# Mutating a minibinder against a Segatella HEPN domain-containing protein

Target, a HEPN domain-containing protein from Segatella: MKNGYVETAANRLYYAAYYAVSALLISYKYEASTHNGVIQMFGKVFLRNNIIDKKYGKTFNQLFSLRLTGDYEDRHILDMETEVLPLVEPAKELIDLVSEMAKKQLKELTL

Starting binder: MTRREEFREDLRVLERLSREYRRRARGRPGIARRLSVIFALADARSYLLLAEMELEGASPEEIRAVEEAHRARQARALRRV

In silico complex, binder last:
Amino acid sequence: MKNGYVETAANRLYYAAYYAVSALLISYKYEASTHNGVIQMFGKVFLRNNIIDKKYGKTFNQLFSLRLTGDYEDRHILDMETEVLPLVEPAKELIDLVSEMAKKQLKELTL
Amino acid sequence: MTRREEFREDLRVLERLSREYRRRARGRPGIARRLSVIFALADARSYLLLAEMELEGASPEEIRAVEEAHRARQARALRRV
């Protein structure tokens, strides 16, 4: 079904961001094991301290909300052009930034 | 180099690093942390590629090939020393 692939794409986009942010947190020796835990720790460590621009927190929360858009009787179906596609480039920017920061930490870690 | 080729090369580099750290791992926290970072980065790359493929209308066969590689990588990550 056409709607199924849009929801799958949104879900995968969120998980891409989730794992990239998780990599960053782990690289800085933080632990968070839940979706909310990751979001809170990212905000506490990187956003509140202005290490990462707060717009990236907004992007991450928007992606999380797409994942949580649940099925209920009124059938909120994700629209590719208005809800998913506009987040693709912001999501890639977030993922690239935090991934590069995590890779930099790897280079600075001793074996 | 195309976008998919660049993603594949990134994954090859991360997989090479994970093999090196896994071979060297002797329960040391620093090595385990490095492996966790590498695995999370690999997962991030795989999900991003899959999301882009879904949105671009890639064939089910192409999507399945990337999914199988992703699952195999995850399975290897779960066997950390």

All structures and binding effects here are computed predictions, not experimental measurements.

## 1. A44Y + L55M

Should A44Y + L55M go into the template, the best binder so far? In the binder's second helix, A44 touches target A16, Y19 and A20, and L55 touches target A9, M80 and L85.

Result: Optional; predicted binding seems unaffected, so the template stays. Y44 additionally reaches target I95 and hydrogen-bonds to S99, but binder R45 loses its salt bridge to target D96, perhaps offsetting the gain.

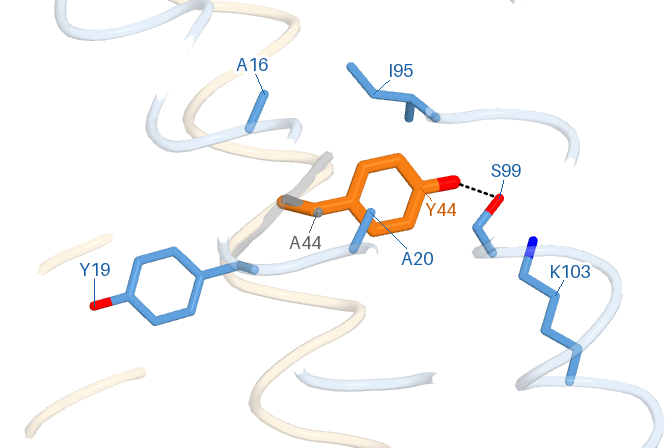
A44Y near target A16, Y19, I95 and S99, with the old side chain gray, the new one orange and target residues blue. Throughout, dashed lines are the polar contacts of just the one model drawn; the text follows the consensus of the predictions, so the two can differ.

## 2. R33Y + L50E

What consequence does R33Y + L50E have for binding? R33 lies against target I26 and the like-charged K29, and L50 against target R12.

Result: Essentially none is predicted, and neither mutation is kept. Y33 removes the charge repulsion and E50 forms a salt bridge with target R12, yet these attractive contacts bring no clear benefit.

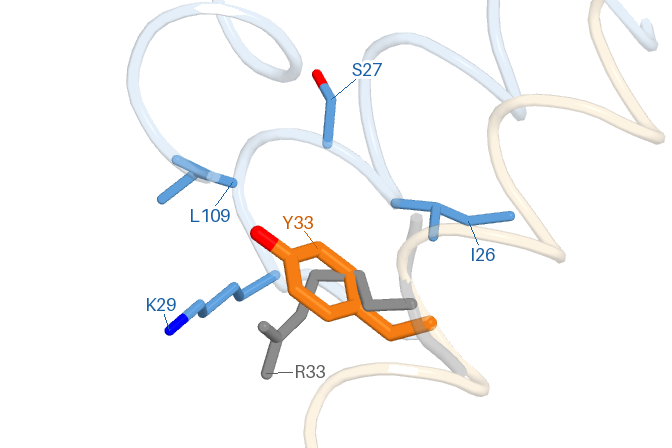
R33Y beside target I26, S27, K29 and L109.

## 3. Y21F + R24L

Does binding survive Y21F + R24L intact? Both original residues, in the binder's first helix, touch the target's terminal L111.

Result: Yes, intact in the prediction; the template stands. Neither replacement holds a lasting contact, suggesting that this grip on the target's tail is dispensable.

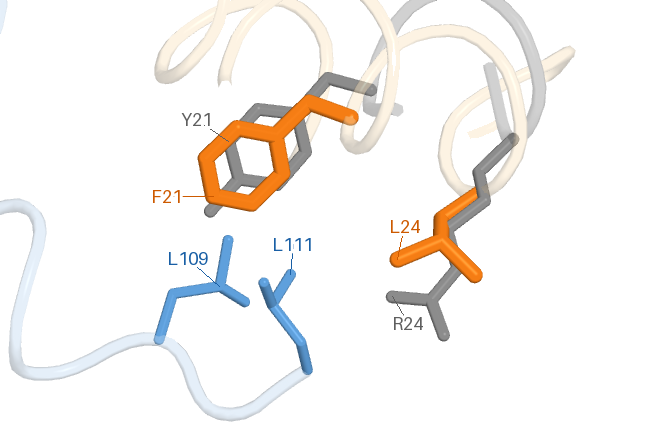
Y21F and R24L near target L109 and L111.

## 4. A51E + I63H

A51E + I63H: good idea or bad idea for binding? A51 touches target R12 and L13, while I63, in the third helix, grazes that arginine.

Result: Bad idea; predicted binding drops, and the candidate is discarded. H63 hydrogen-bonds to target R12, and E51 meets target A9 and L13. A charge in this nonpolar spot may be costly, though neither mutation is tested alone.

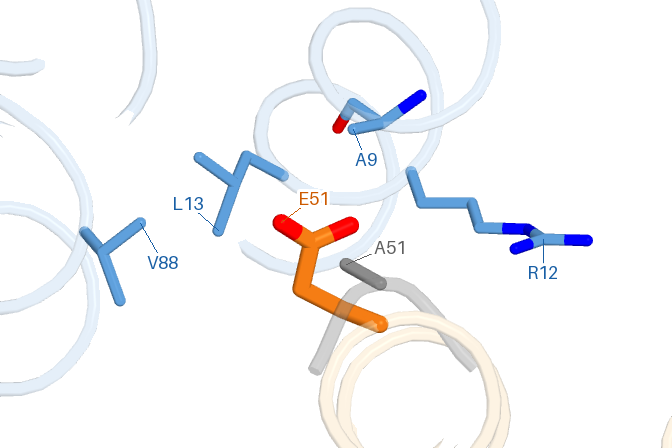
A51E among target A9, R12, L13 and V88.

## 5. Y47T + A51H

Should Y47T + A51H go forward? Y47 spans target R12, Y15, A16 and Y19, and A51 adjoins target R12 and L13.

Result: Optional; modelled binding is similar, and the template is retained. T47 gives up target Y15 and Y19, while H51 keeps alanine's partners. The aromatic ring at 47 appears nonessential.

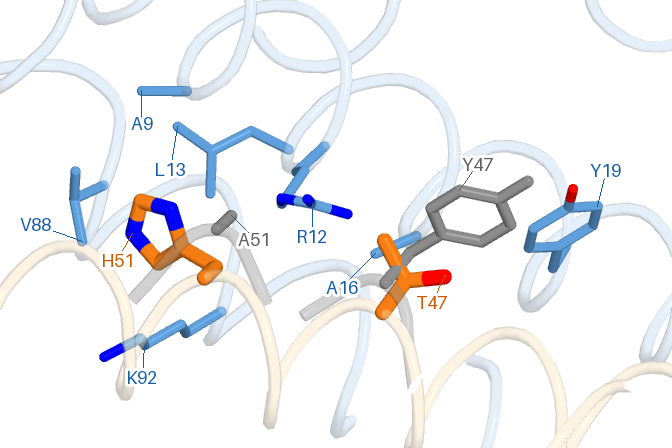
Y47T and A51H near target R12, L13, A16 and Y19.

## 6. L48P + E67D

What does L48P + E67D do to binding? L48 rests against target K92 and I95, and third-helix E67 forms a salt bridge with target R12.

Result: Predicted binding becomes weaker, so both are dropped. P48 touches target A16 instead, and the shorter D67 loses the bridge. Proline lacks the backbone NH a helix needs, so it may distort the main binding helix.

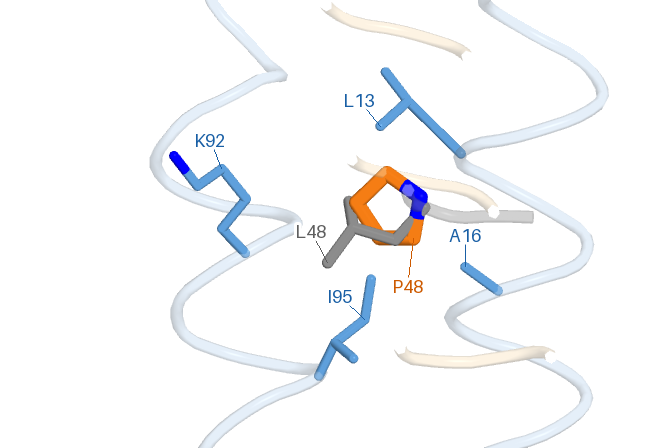
L48P near target L13, A16, K92 and I95.

## 7. R33W + V37E

Does binding survive R33W + V37E? R33 contacts target I26 and K29; V37 nestles against target I26, S27 and L106.

Result: Yes, modelled binding holds, and the template is unchanged. W33 adds target S27, and E37 extends to target A23 and A102. Binder R34 loses contacts with the target's tail, possibly cancelling these gains.

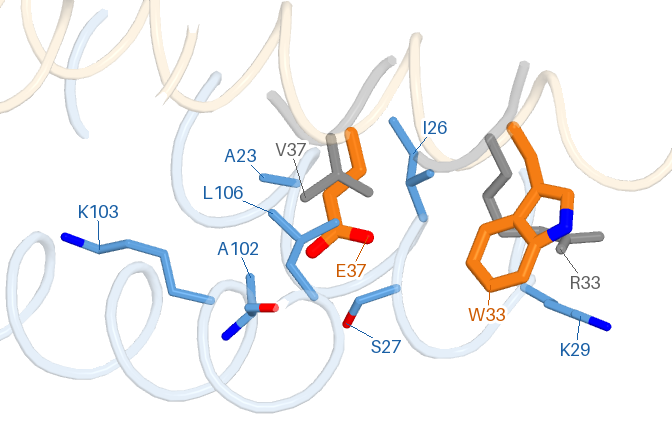
V37E and R33W near target A23, I26, S27, K29 and L106.

## 8. R28E + A40S

Is R28E + A40S a good or bad idea? Loop residue R28 brushes target L111, and A40 sits against target A23.

Result: Neither, really. Predicted binding holds steady, as does the template. E28 stays clear of the target, while S40 keeps alanine's contact and hydrogen-bonds to the backbone of target Y19. That bond may only repay the cost of removing water from the hydroxyl.

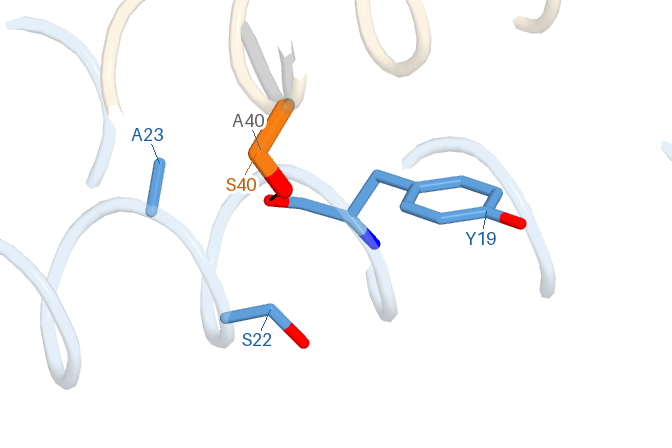
A40S beside target Y19, S22 and A23.

## 9. R34F + A51L

Should R34F + A51L be adopted? R34 touches target L106, L109, T110 and L111, hydrogen-bonding to the tail's backbone. A51 meets target R12 and L13.

Result: Optional; computed binding seems unaffected, and both are left out. F34 retains only target L106 and L109, while L51 meets target A9 and L13. Either the backbone bonds matter little or the added nonpolar surface compensates.

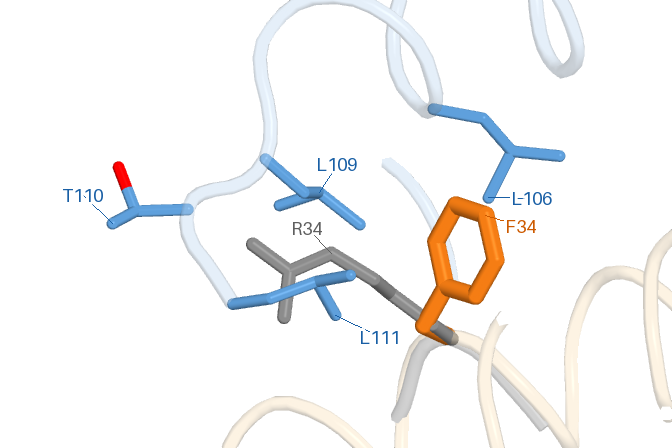
R34F near target L106, L109, T110 and L111.

## 10. E52D + I63Y

What consequence does E52D + I63Y have? E52 forms a salt bridge with target K92, and I63 only skims target R12.

Result: Predicted binding is about unchanged, so the template remains. The shorter D52 loses its bridge, while Y63 hydrogen-bonds to target R12, possibly an even trade. H63 makes such a bond too, so it hardly explains candidate 4's decline.

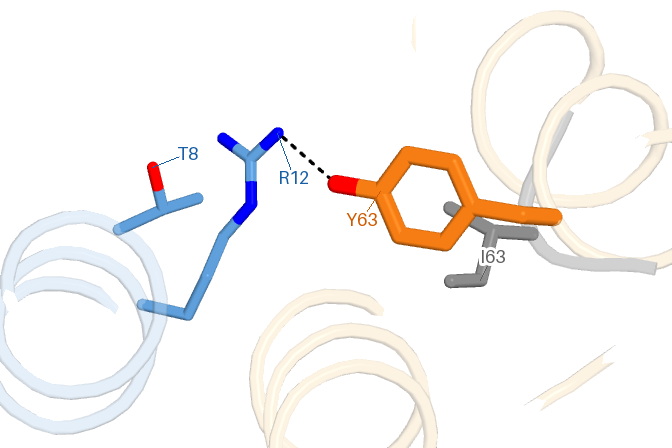
I63Y near target T8 and R12.

## 11. L41Y + L48I

Does binding survive L41Y + L48I intact? L41 fits among target A23, S99 and K103, and L48 meets target K92 and I95.

Result: No, predicted binding weakens sharply, and the candidate is rejected. Y41 loses target A23, I48 loses target K92, and the salt bridge from binder R45 disappears. A rigid ring may fit poorly between the target's helices, or isoleucine's branching may disturb the packing.

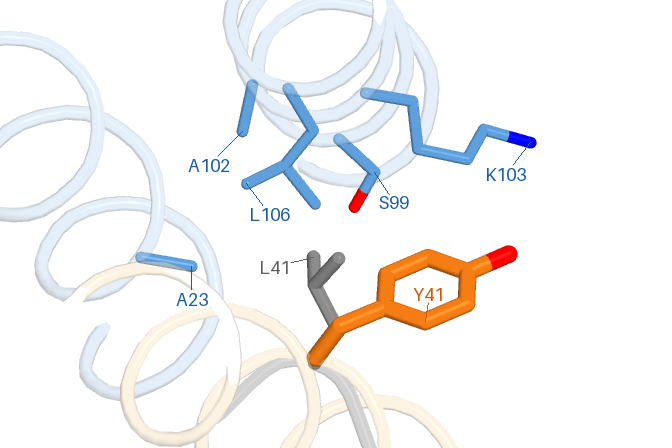
L41Y among target A23, S99, A102, K103 and L106.

## 12. Y47N + E67Y

Y47N + E67Y: good idea or bad? Y47 covers target R12, Y15, A16 and Y19, while E67 pairs with that arginine.

Result: Neither; expected binding holds steady, and the template stays. N47 keeps only target Y15 and A16, and Y67 has no lasting partner. The lost bridge seems affordable, which points toward proline as the problem in candidate 6.

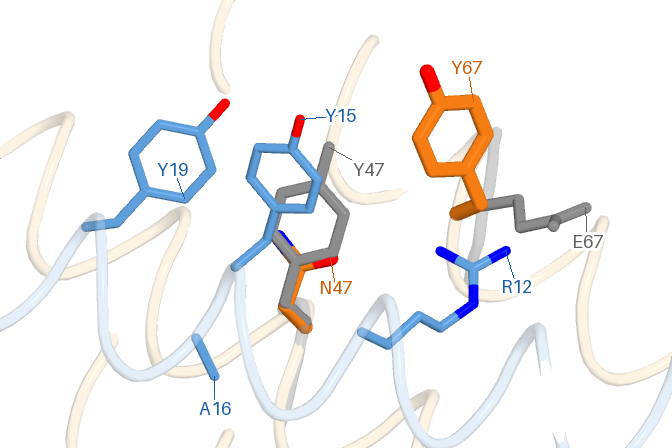
Y47N and E67Y near target R12, Y15, A16 and Y19.

## 13. R33L + A44G

Should R33L + A44G join the template? R33 lies along target I26 and K29, and A44 faces target A16, Y19 and A20.

Result: Optional; predicted binding hardly moves, and neither is taken. L33 adds target L109, while G44 makes only glancing contact. With tyrosine also tolerated, position 44 seems permissive about size.

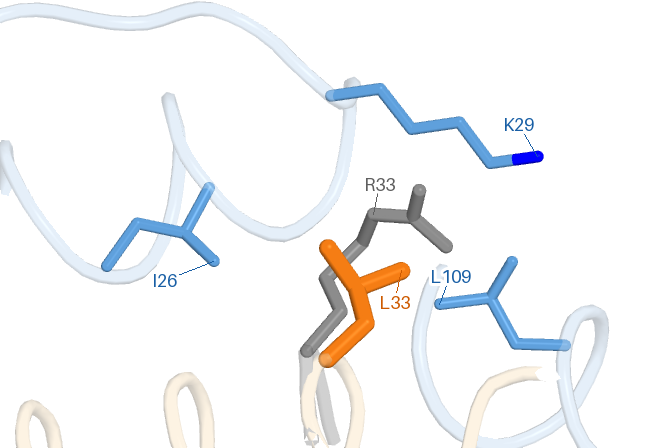
R33L beside target I26, K29 and L109.

## 14. R33P + R34E

What effect does R33P + R34E have on binding? R33 touches target I26 and K29, and R34 holds target L106 and the tail beyond it.

Result: Essentially none in the model; the template stands. P33 just grazes target I26, and E34 keeps only target L106, so this end of the interface probably contributes little. Proline may be tolerated because it sits near the helix's start.

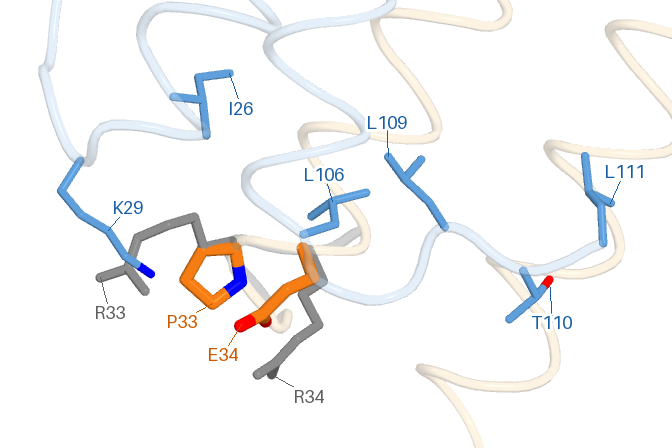
R34E and R33P near target I26, K29, L106 and L109.

## 15. R28L + Y47R

Does binding survive R28L + Y47R? R28 lightly brushes target L111, and Y47 contacts target R12, Y15, A16 and Y19.

Result: Yes, it is predicted intact, and the template is kept. L28 settles against target L111. R47 keeps all of tyrosine's partners except target R12, its long chain perhaps standing in for the ring.

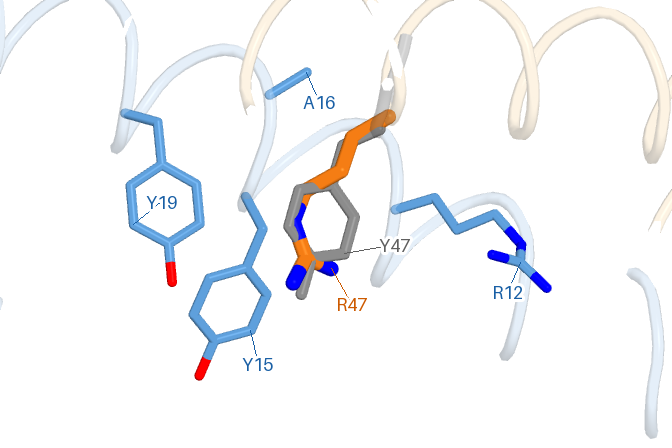
Y47R near target R12, Y15, A16 and Y19.

## 16. R33F + L55F

Is R33F + L55F a good or bad idea? R33 adjoins target I26 and K29, and L55 touches target A9, M80 and L85.

Result: Neither, really; modelled binding is level, and nothing is carried forward. F33 adds target S27 and L109, and F55 adds target V84 and V88. Extra nonpolar contact at these ends of the helix apparently earns little.

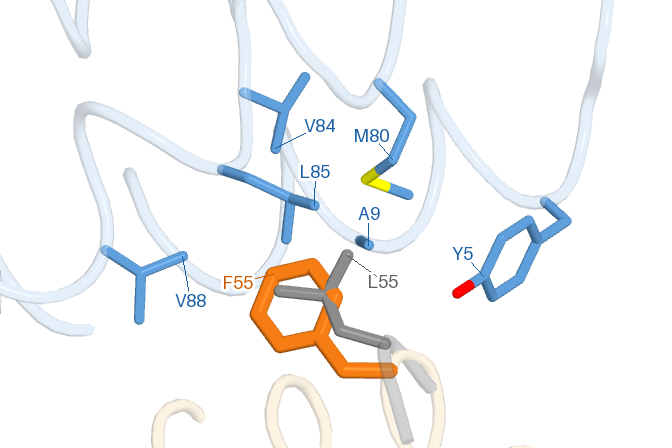
L55F among target A9, M80, V84, L85 and V88.

## 17. I38Q + L55E

Should I38Q + L55E go forward? Second-helix I38 is in faint contact with target L106, and L55 rests on target A9, M80 and L85.

Result: Yes; it seems to boost predicted binding, and this candidate becomes the template. Q38 lies more fully against target L106, while E55 trades nonpolar contacts for a salt bridge with target K92. That lysine may suit an acid better than the methionine or phenylalanine tried earlier, but either mutation could be responsible.

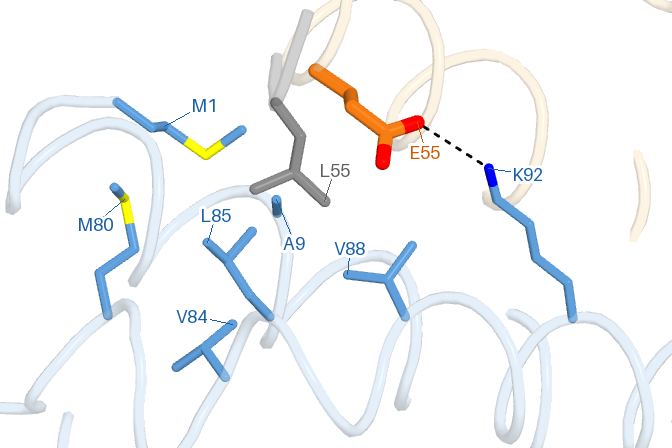
L55E near target A9, M80, L85, V88 and K92.

## 18. L41F + A51P

What consequence does L41F + A51P have? In the new template, L41 touches target A23, S99 and A102, and A51 touches target R12 and L13.

Result: Predicted binding becomes much weaker, so the template stays. The binder cannot be placed reliably, leaving no contacts to interpret. An aromatic at 41, as in candidate 11, and a mid-helix proline are both plausible causes.

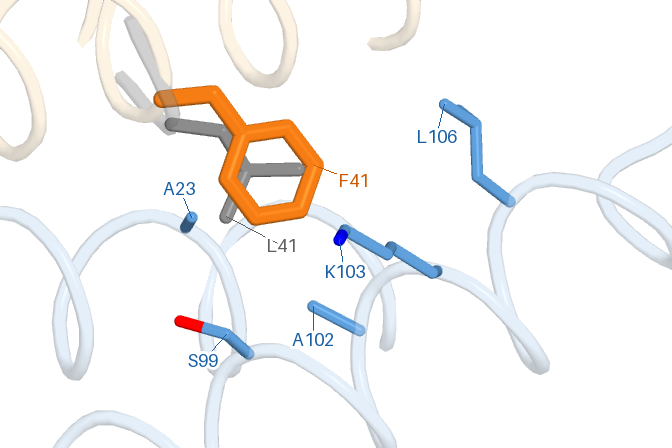
L41F with target A23, S99, A102, K103 and L106.

## 19. S36R + A51F

Does binding survive S36R + A51F intact? S36 lies against target I26, and A51 against target R12 and L13.

Result: Yes, and it is predicted to improve; both mutations enter the template. R36 keeps serine's contact and forms a salt bridge with target E31. F51 reaches target A9, L13 and V88, perhaps filling a nonpolar hollow more fully than histidine or leucine, although the credit cannot be divided. Binder E55 loses its bridge to target K92, so that bridge seems inessential.

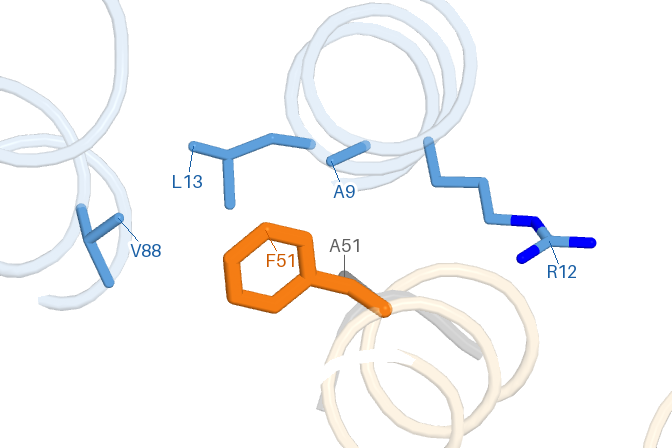
A51F among target A9, R12, L13 and V88.

## Which design comes out best?

Candidate 19 carries S36R + I38Q + A51F + L55E. It has a confidently modelled interface and better predicted binding than the starting binder.

Final binder: MTRREEFREDLRVLERLSREYRRRARGRPGIARRLRVQFALADARSYLLLFEMEEEGASPEEIRAVEEAHRARQARALRRV

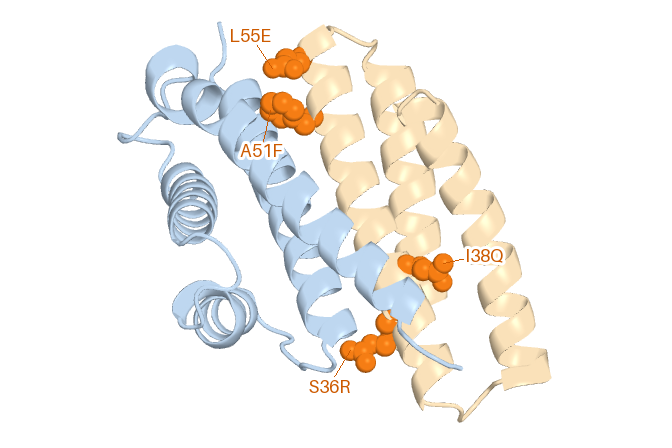
The final complex, with the target pale blue, the binder pale orange and the mutated side chains as orange spheres.

## What does this target want from a binder?

The predictions favor an unbroken second helix with a largely nonpolar face. Binder V37, A40, L41, A44, Y47 and L48 line the target's helices, and leucine is the safest choice at 41 and 48. The best design adds phenylalanine at 51, against target A9, L13 and V88, and glutamine at 38, against target L106.

Around that face, the favored design places complementary charges: arginine at binder 36 for target E31, glutamate at 52 for target K92, and glutamates at 54 and 67 for target R12. It also carries glutamate at 55, though without a lasting bridge. Binder positions 33, 34, 44 and 47 accept varied side chains, and contacts with the target's tail appear optional.

The predictions disfavor candidates with an aromatic at 41, proline at 48 or 51, isoleucine at 48, or glutamate at 51. Each appears only alongside another mutation, so these warnings remain inferences.